# Exploring mutations in a nanobody against a RimI-like acetylase

The target is a ribosomal protein S18 acetylase RimI-like enzyme from Granulicella, possibly a single domain of it.

Target sequence: MPFDEISLRRATVDDAPALSIVGAGTTLETFAGLVDGQSLLQHCEKNHSVAAYNNYLTTPDTQAWLAVMQPGNAPIGYILVTPPDLPLDDITPDDIELKRIYLFARFQGTGTGRLLMNKAVEIARESRKKRLLLGVNAENEQALSFYYRNGFTKAGVRKFQVGDTLCDDFILAHPL

The binder is a nanobody of 112 residues.

Starting sequence: EVQLVESGGGLVQAGGSLRLSCVASGITIESRRMAWYRQPPGNERDWVATIFKDSTYYADSVKGRFTVSRDNAKNTLYLQMNSLEPEDTATYYCWDQRDEIWGQGTLVTVSS

The predicted pose of the binder on its target:
Amino acid sequence: MPFDEISLRRATVDDAPALSIVGAGTTLETFAGLVDGQSLLQHCEKNHSVAAYNNYLTTPDTQAWLAVMQPGNAPIGYILVTPPDLPLDDITPDDIELKRIYLFARFQGTGTGRLLMNKAVEIARESRKKRLLLGVNAENEQALSFYYRNGFTKAGVRKFQVGDTLCDDFILAHPL
Amino acid sequence: EVQLVESGGGLVQAGGSLRLSCVASGITIESRRMAWYRQPPGNERDWVATIFKDSTYYADSVKGRFTVSRDNAKNTLYLQMNSLEPEDTATYYCWDQRDEIWGQGTLVTVSS
């Protein structure tokens, strides 16, 4: 049998159901215990619906990529890259946003998170962008450590709505 | 609590015009990436237009006919639709990218 091989694949509109499942699953895994459970459920139903991902996949200058495990191409993580929409005073058309990057905990520490981050950087460079931006929960120490190791620095702060919960986030920037 | 409420839809003859409004509450739209989508009967939602800061973007099928704009004082997004065609018949939705909020939709019917 072929063994654990993880690869990245660009999502199409046909992948909206897969993104919905992996998006909701990774969100629950990441934020359980940090965000109220009802708020997490509301967020998943609304922001990780098939319709939500279908809309991203049909929006200009927006890409999603799946991390899949062989054999069988089971989705284990993903990225979502969009035009920027963060509350920074100095945002320009030369900026791009890593809106989401998630990976199930079982596959963390395998180098897959780095593969996903490298893909996001590649997309930004191929799009001739100057700065890659993201928001991250200020209490998510593991994610912050990962981003700092990958060349990000703090550029600002924001409030981020998860269901009925308003979270404090940092905005991080990576020069390209 | 964030809400987006569309209005201004209705029945119009081909070649006519309509202006749709999307009133936001719970957020300030001034600096946000806001968009219009439409869902023709029996079909998926299609992107129509986006506004971000001073930039506007349009689907090829509506370029030159539709204009997206906003009034920051009224916290309202607009879609001016001119030279309407029967193919523009759809439920029109506004969308806020930052918080991924959809409005409830407003129906536009273009008769021949």
């Amino acid at each position: 049998m072929p063994f654990d091989e993880i690869s990245l694949r660009r999502a199409t509109v046909d992948d909206a159901p897969a993104l919905s499942i992996v998006g909701a699953g990774t969100t629950l895994e990441t934020f359980a215990g940090l965000v109220d459970g009802q708020s997490l459920l509301q967020h998943c139903e609304k922001n990780h619906s098939v319709a939500a991902y279908n809309n991203y996949l049909t929006t200009p200058d927006t890409q999603a990529w799946l991390a899949v495990m062989q054999p069988g191409n089971a989705p284990i993580g993903y990225i979502l890259v969009t035009p920027p929409d963060l509350p920074l005073d100095d945002i320009t058309p030369d900026d791009i946003e890593l809106k989401r990057i998630y990976l199930f905990a079982r596959f963390q520490g395998t180098g897959t998170g780095r593969l996903l981050m490298n893909k996001a950087v590649e997309i930004a460079r191929e799009s001739r962008k100057k700065r890659l931006l993201l928001g991250v929960n200020a209490e998510n120490e593991q994610a912050l450590s990962f981003y700092y190791r990958n060349g990000f620095t703090k550029a600002g702060v924001r409030k981020f709505q998860v269901g009925d919960t308003l979270c404090d986030d940092f905005i991080l920037a990576h020069p390209l | 609590e964030v809400q987006l409420v569309e209005s201004g839809g209705g029945l119009v003859q081909a070649g006519g015009s309509l202006r749709l409004s999307c009133v936001a509450s719970g957020i300030t739209i001034e600096s946000r990436r806001m968009a219009w989508y439409r869902q023709p009967p029996g079909n998926e939602r299609d992107w129509v237009a986006t506004i971000f800061k001073d930039s506007t973007y349009y689907a090829d099928s509506v370029k030159g006919r539709f204009t997206v704009s906003r009034d920051n004082a009224k916290n309202t997004l607009y879609l001016q639709m001119n030279s309407l065609e029967p193919e523009d018949t759809a439920t029109y939705y506004c969308w806020d990218q930052r918080d991924e909020i959809w409005g409830q939709g407003t129906l536009v019917t273009v008769s021949s």

The site spans a helical stretch of the target around Asn55 and Tyr56, a loop running onward from Pro83, and a strand carrying Lys99 and Arg100. Numbering is sequential along each chain and follows no antibody scheme.

All structures and outcomes here come from computation, and none is measured. Each candidate carries one mutation and is compared with the reference, the best design up to that point.

## Isoleucine in place of Ser31

Ser31, in the binder's CDR1, only grazes the target's Asp85. What happens with isoleucine here?

Result: Predicted affinity decreases sharply, and the candidate has no reliable pose. A branched, oily side chain may fit poorly near an acidic loop, but so faint a contact hardly explains the loss.

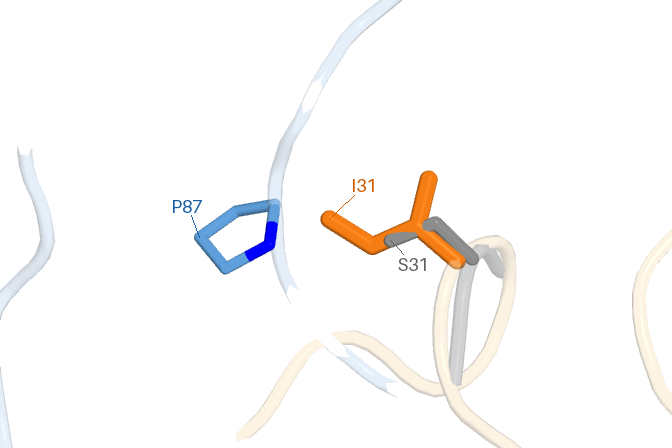
Isoleucine (orange) in place of Ser31 (gray), overlaid on the reference's pose, with the target's Pro87 in blue. Here and below, any dashes link polar atoms that lie close in one sampled model; a bond that most other predictions lack is treated as absent in the text.

## Phenylalanine in place of Gln97

In CDR3, Gln97 hydrogen-bonds to the target's Thr82 and Pro83 backbone, and through its own backbone to Lys99. How does phenylalanine compare?

Result: The modelled interface improves greatly, and this candidate becomes the reference. Phe97 keeps the bond to Lys99 and packs against the target's Tyr56 and Thr59, while the binder's Trp102 shifts from Asn55 to Ala51 and Ala52. Burying a ring here probably outweighs the lost hydrogen bonds.

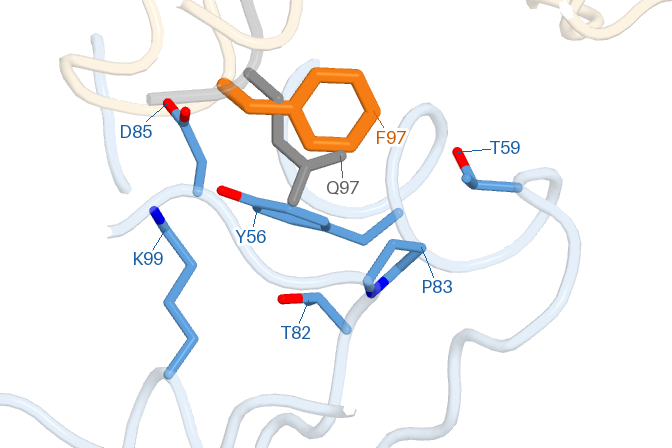
Phenylalanine in place of Gln97, with the target's Tyr56, Thr59, Thr82, Pro83, Asp85 and Lys99.

## Tyrosine in place of Arg98

Arg98 of CDR3 lies against the target's Asp85, forming a salt bridge and a backbone hydrogen bond. What does tyrosine do in this position?

Result: The candidate is predicted to bind much worse, and its placement is uncertain. Tyrosine cannot pair charges with Asp85, and its rigid ring may also be hard to accommodate.

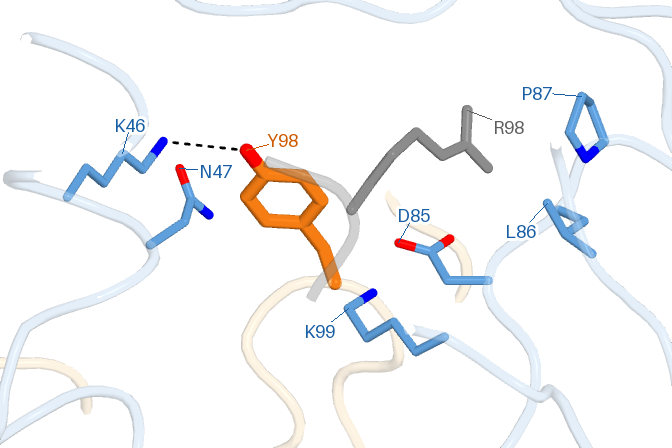
Tyrosine in place of Arg98, with target residues including Asp85, Leu86 and Pro87.

## Glycine in place of Ile101

Ile101, late in CDR3, just brushes the target's Lys46. What follows when glycine removes the side chain?

Result: Predicted affinity increases, so the mutation is kept. Gly101 has no lasting contact with the target, but the binder's Asp99 gains a backbone hydrogen bond to Lys46. The extra room or flexibility may let the loop settle closer.

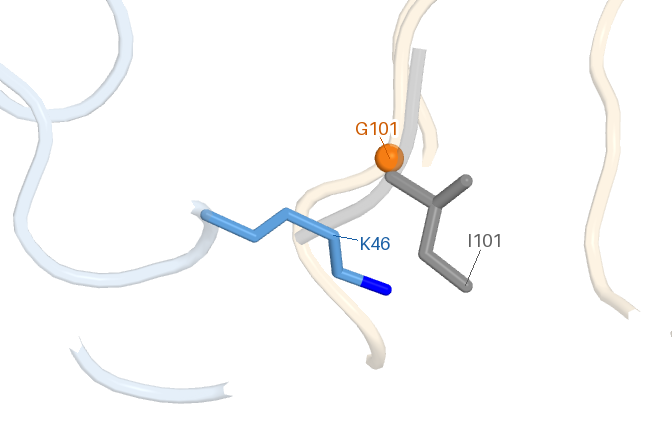
Glycine in place of Ile101, with the target's Lys46.

## Lysine in place of Arg32

Arg32 of CDR1 makes only marginal contact with the target's Asp85. How does lysine, also positive, fare?

Result: The modelled interface deteriorates severely, leaving no dependable pose. The contacts do not explain this, though arginine's broad guanidinium group might help shape the binder's own loops.

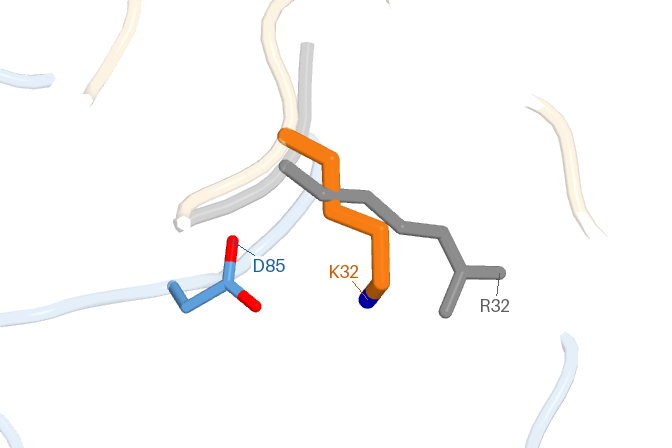
Lysine in place of Arg32, overlaid on the reference's pose, with the target's Asp85.

## Isoleucine in place of Phe52

Phe52, in CDR2, rests on the target's Ile91. What is the effect of changing it to isoleucine?

Result: There is a large decrease in predicted affinity, and no trustworthy pose emerges. Isoleucine is still hydrophobic, but it probably lacks the reach and flat face needed to cover this part of the target's loop.

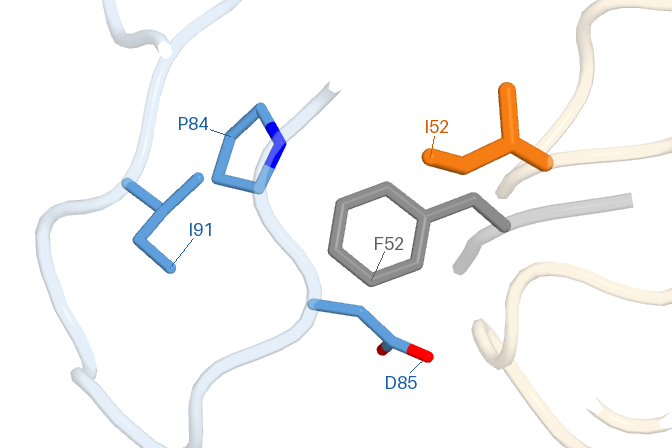
Isoleucine in place of Phe52, with the target's Pro84, Asp85 and Ile91.

## Tryptophan in place of Glu100

The binder's Glu100, in CDR3, packs against and hydrogen-bonds to the target's Asn47 and Tyr56, and forms a salt bridge with its Arg100. What happens with tryptophan?

Result: This candidate is predicted to bind far worse and cannot be placed with confidence. A bulky, neutral ring likely disrupts a polar network that suits a carboxylate.

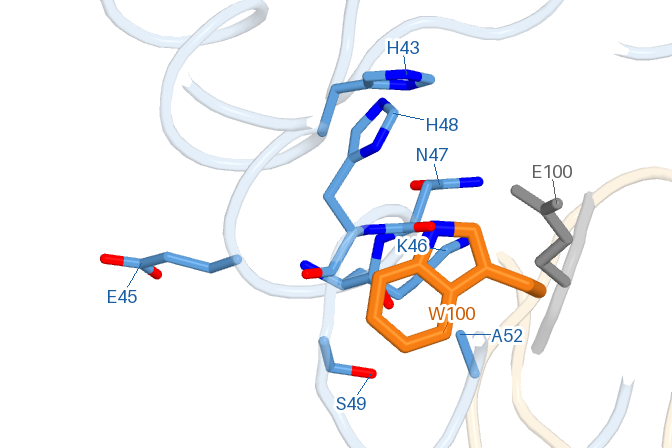
Tryptophan in place of Glu100, overlaid on the reference's pose, with target residues including Lys46, Asn47 and Ala52.

## Tyrosine in place of Arg33

Arg33 of CDR1 lies along the target's Pro83 and Asp85. It hydrogen-bonds to the Pro84 backbone and, through its own backbone, to Asp85. How does tyrosine perform?

Result: Predicted affinity decreases steeply, with no convincing pose. Arginine's flexible chain and positive tip seem suited to following this loop and reaching a backbone carbonyl, which a stiff ring may not manage.

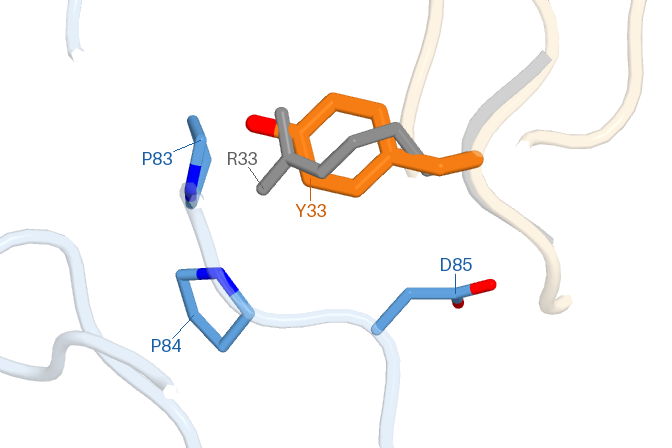
Tyrosine in place of Arg33, with the target's Pro83, Pro84 and Asp85.

## Glutamine in place of Phe97

The binder's Phe97 packs on the target's Tyr56 and Thr59, with a backbone bond to Lys99. What does the original glutamine do now that position 101 is glycine?

Result: The modelled interface deteriorates markedly. Gln97 bonds to the Pro83 backbone but loses all the ring's contacts, and the binder's Trp102 returns to Asn55 as Trp95 leaves it. The ring's packing appears to matter with either residue at 101.

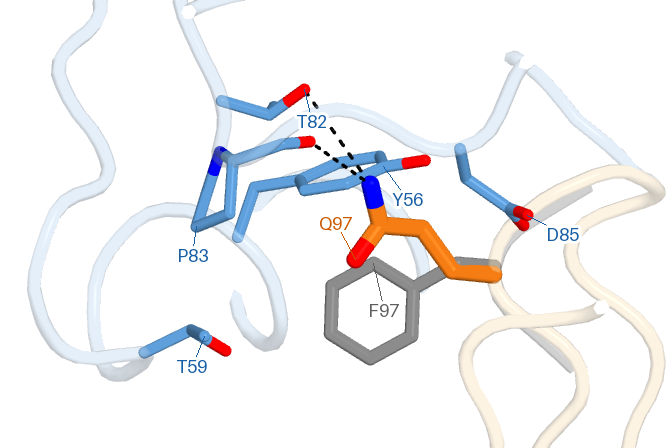
Glutamine in place of Phe97, with the target's Tyr56, Thr59, Thr82, Pro83 and Asp85.

## Tyrosine in place of Ser55

The binder's Ser55, in CDR2, has no consistent contact with the target. What changes with tyrosine here?

Result: The candidate is predicted to bind better and takes over as the reference. Tyr55 packs on the target's Pro93, and the binder's Lys53 gains bonds to the backbone of Asp89 and Ile91. The binder's Asp99 trades its backbone bond to Lys46 for a salt bridge, and its Glu44 moves away from the like-charged Asp14. Aromatic rings sit well on proline, so Tyr55 plausibly steadies this edge.

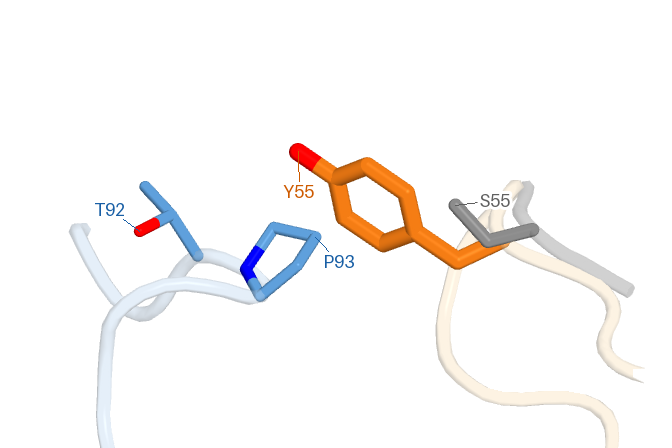
Tyrosine in place of Ser55, with the target's Thr92 and Pro93.

## Asparagine in place of Gly101

In the current reference, the binder's Gly101 lightly touches the target's Lys46. What does asparagine bring?

Result: Predicted affinity decreases. Asn101 hydrogen-bonds to Lys46, but the binder's Asp99 loses its salt bridge to that lysine. Like isoleucine, asparagine may hinder the approach of Asp99.

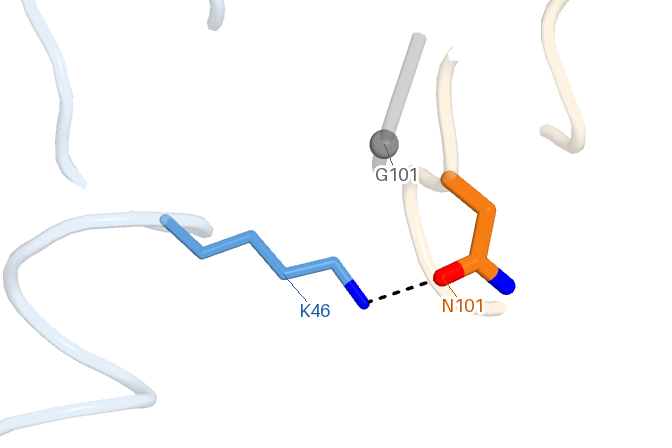
Asparagine in place of Gly101, with the target's Lys46.

## Asparagine in place of Glu100

The binder's Glu100 still engages the target's Asn47, Tyr56 and Arg100. How does the shorter, neutral asparagine compare?

Result: The modelled interface deteriorates substantially. Asn100 keeps the hydrogen bonds to Asn47 and Tyr56 and packs on Ala52 and Tyr56. However, the salt bridge to Arg100 disappears, as does the one from the binder's Asp99 to Lys46, and scattered new contacts do not compensate. Taken with the tryptophan result, this suggests that the negative charge matters.

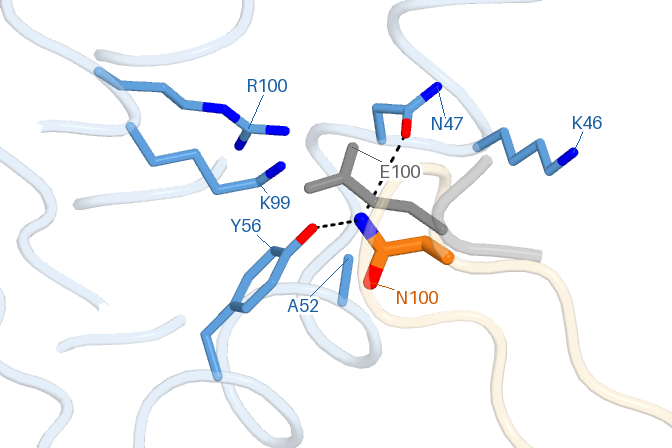
Asparagine in place of Glu100, with target residues including Lys46, Asn47, Tyr56 and Arg100.

## Leucine in place of Phe97

The ring of the binder's Phe97 spans the target's Tyr56 and Thr59. What happens with leucine, an aliphatic alternative?

Result: The candidate is predicted to bind much worse. Leu97 packs on Tyr56 and makes a backbone bond to it, but loses Thr59 and Lys99. Hydrophobicity alone seems insufficient without the ring's size and shape.

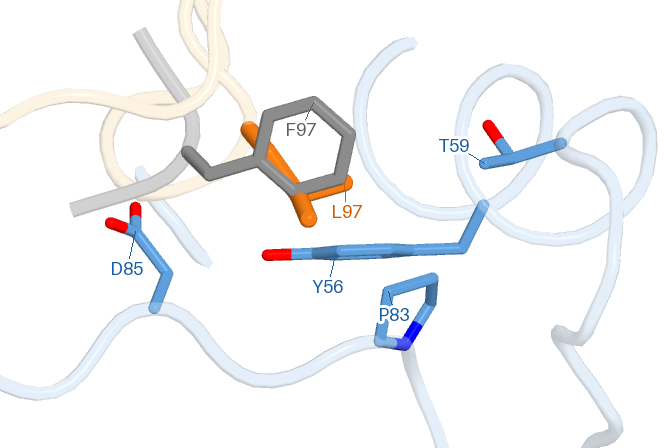
Leucine in place of Phe97, with the target's Tyr56, Thr59, Pro83 and Asp85.

## Leucine in place of Tyr55

The binder's Tyr55 sits against the target's Pro93. How does leucine fare there?

Result: The modelled interface deteriorates. Leu55 still packs on Pro93, but the binder's Lys53 exchanges its bonds to the Asp89 and Ile91 backbone for a bond to that of Leu88. A flat ring may hold CDR2 in better register with the target's loop.

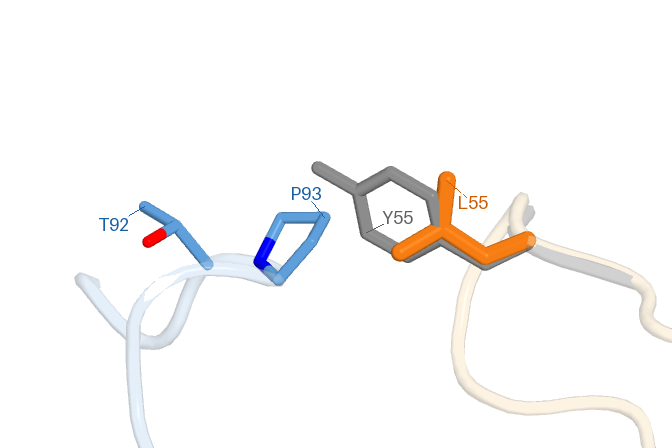
Leucine in place of Tyr55, with the target's Thr92 and Pro93.

## Asparagine in place of Arg98

The binder's Arg98 meets the target's Asp85 through packing, hydrogen bonds and a salt bridge. What is the effect of asparagine?

Result: Predicted affinity decreases. Asn98 retains only a bond from its backbone to Asp85, while the binder's Phe97 adds a backbone bond to Tyr56. Both neutral replacements fall short of arginine, pointing to its charge and reach, although the smaller asparagine seems less disruptive than tyrosine.

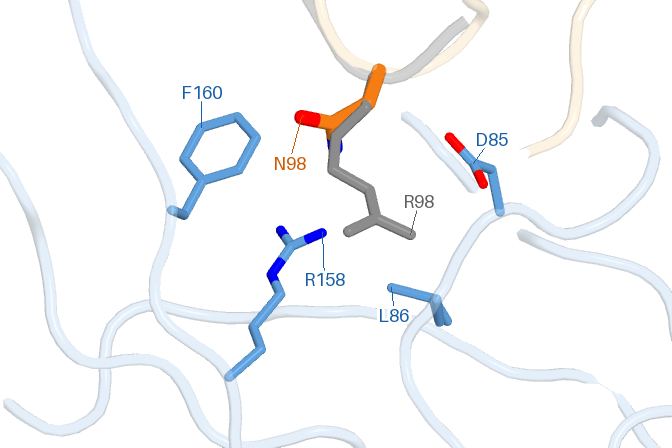
Asparagine in place of Arg98, with the target's Asp85, Leu86, Arg158 and Phe160.

## Glutamate in place of Phe97

The binder's Phe97 contacts the target's Tyr56, Thr59 and Lys99. What does glutamate do here?

Result: A large deterioration of the modelled interface follows. Glu97 packs only on Tyr56. The binder's Tyr37 gains a bond to the Asn55 backbone, but its Asp99 loses the salt bridge to Lys46. Like glutamine and leucine, glutamate misses Thr59, and partly burying its charge probably adds a cost.

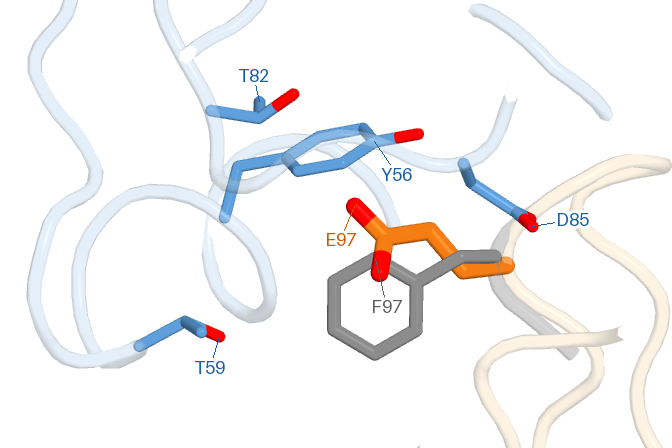
Glutamate in place of Phe97, with the target's Tyr56, Thr59, Thr82 and Asp85.

## Tryptophan in place of Phe52

The binder's Phe52 packs against the target's Ile91. How does tryptophan compare?

Result: This candidate is predicted to bind better and becomes the reference. Trp52 keeps Ile91 and also covers Pro84, Thr92 and Pro93. The broader packing apparently outweighs two drawbacks: the binder's Lys53 loses its bond to Asp89, and its Glu44 again approaches Asp14.

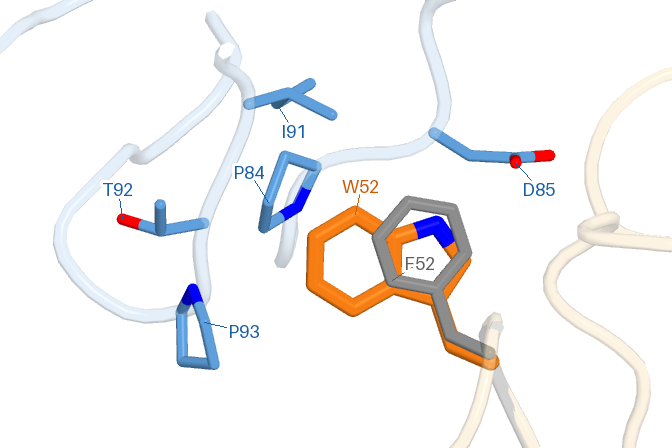
Tryptophan in place of Phe52, with the target's Pro84, Asp85, Ile91, Thr92 and Pro93.

## The final design

The best design carries tryptophan in place of Phe52, tyrosine in place of Ser55, phenylalanine in place of Gln97 and glycine in place of Ile101. It is predicted to bind far better than the starting nanobody, and its interface is modelled with confidence.

Final sequence: EVQLVESGGGLVQAGGSLRLSCVASGITIESRRMAWYRQPPGNERDWVATIWKDYTYYADSVKGRFTVSRDNAKNTLYLQMNSLEPEDTATYYCWDFRDEGWGQGTLVTVSS

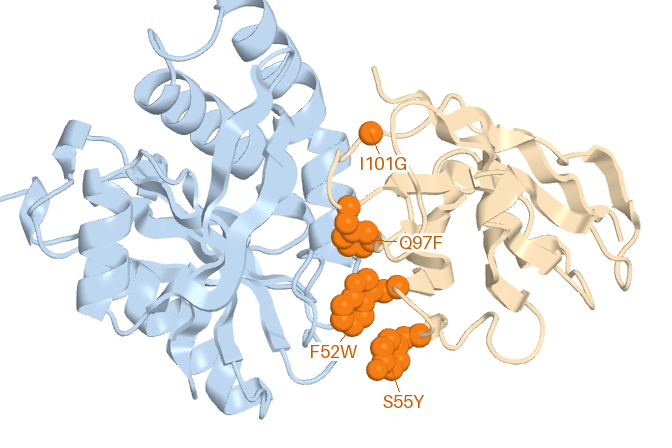
The whole final complex, with the target pale blue, the binder pale orange and the side chains that differ from the start as orange spheres.

## What does this target want from a binder?

The predictions favor aromatic rings on two patches. Against the target's Tyr56 and Thr59, phenylalanine at binder position 97 far outdoes glutamine, leucine and glutamate. Along the proline-rich loop, tryptophan at 52 and tyrosine at 55 do best among the residues tried. Untested framework contacts from the binder's Tyr37, Trp47 and Trp102 add further packing.

They also favor matched charges: the binder's Arg33 and Arg98 at the target's Asp85, its Glu100 at the target's Arg100, and probably its Asp99 at Lys46, helped by glycine at 101.

The computed results argue against neutralizing positions 33, 98 or 100, trading the rings at 52, 55 or 97 for aliphatic side chains, or adding bulk at 101. They also favor leaving the binder's Ser31 and Arg32 alone, since even residues that scarcely meet the target can be costly to change.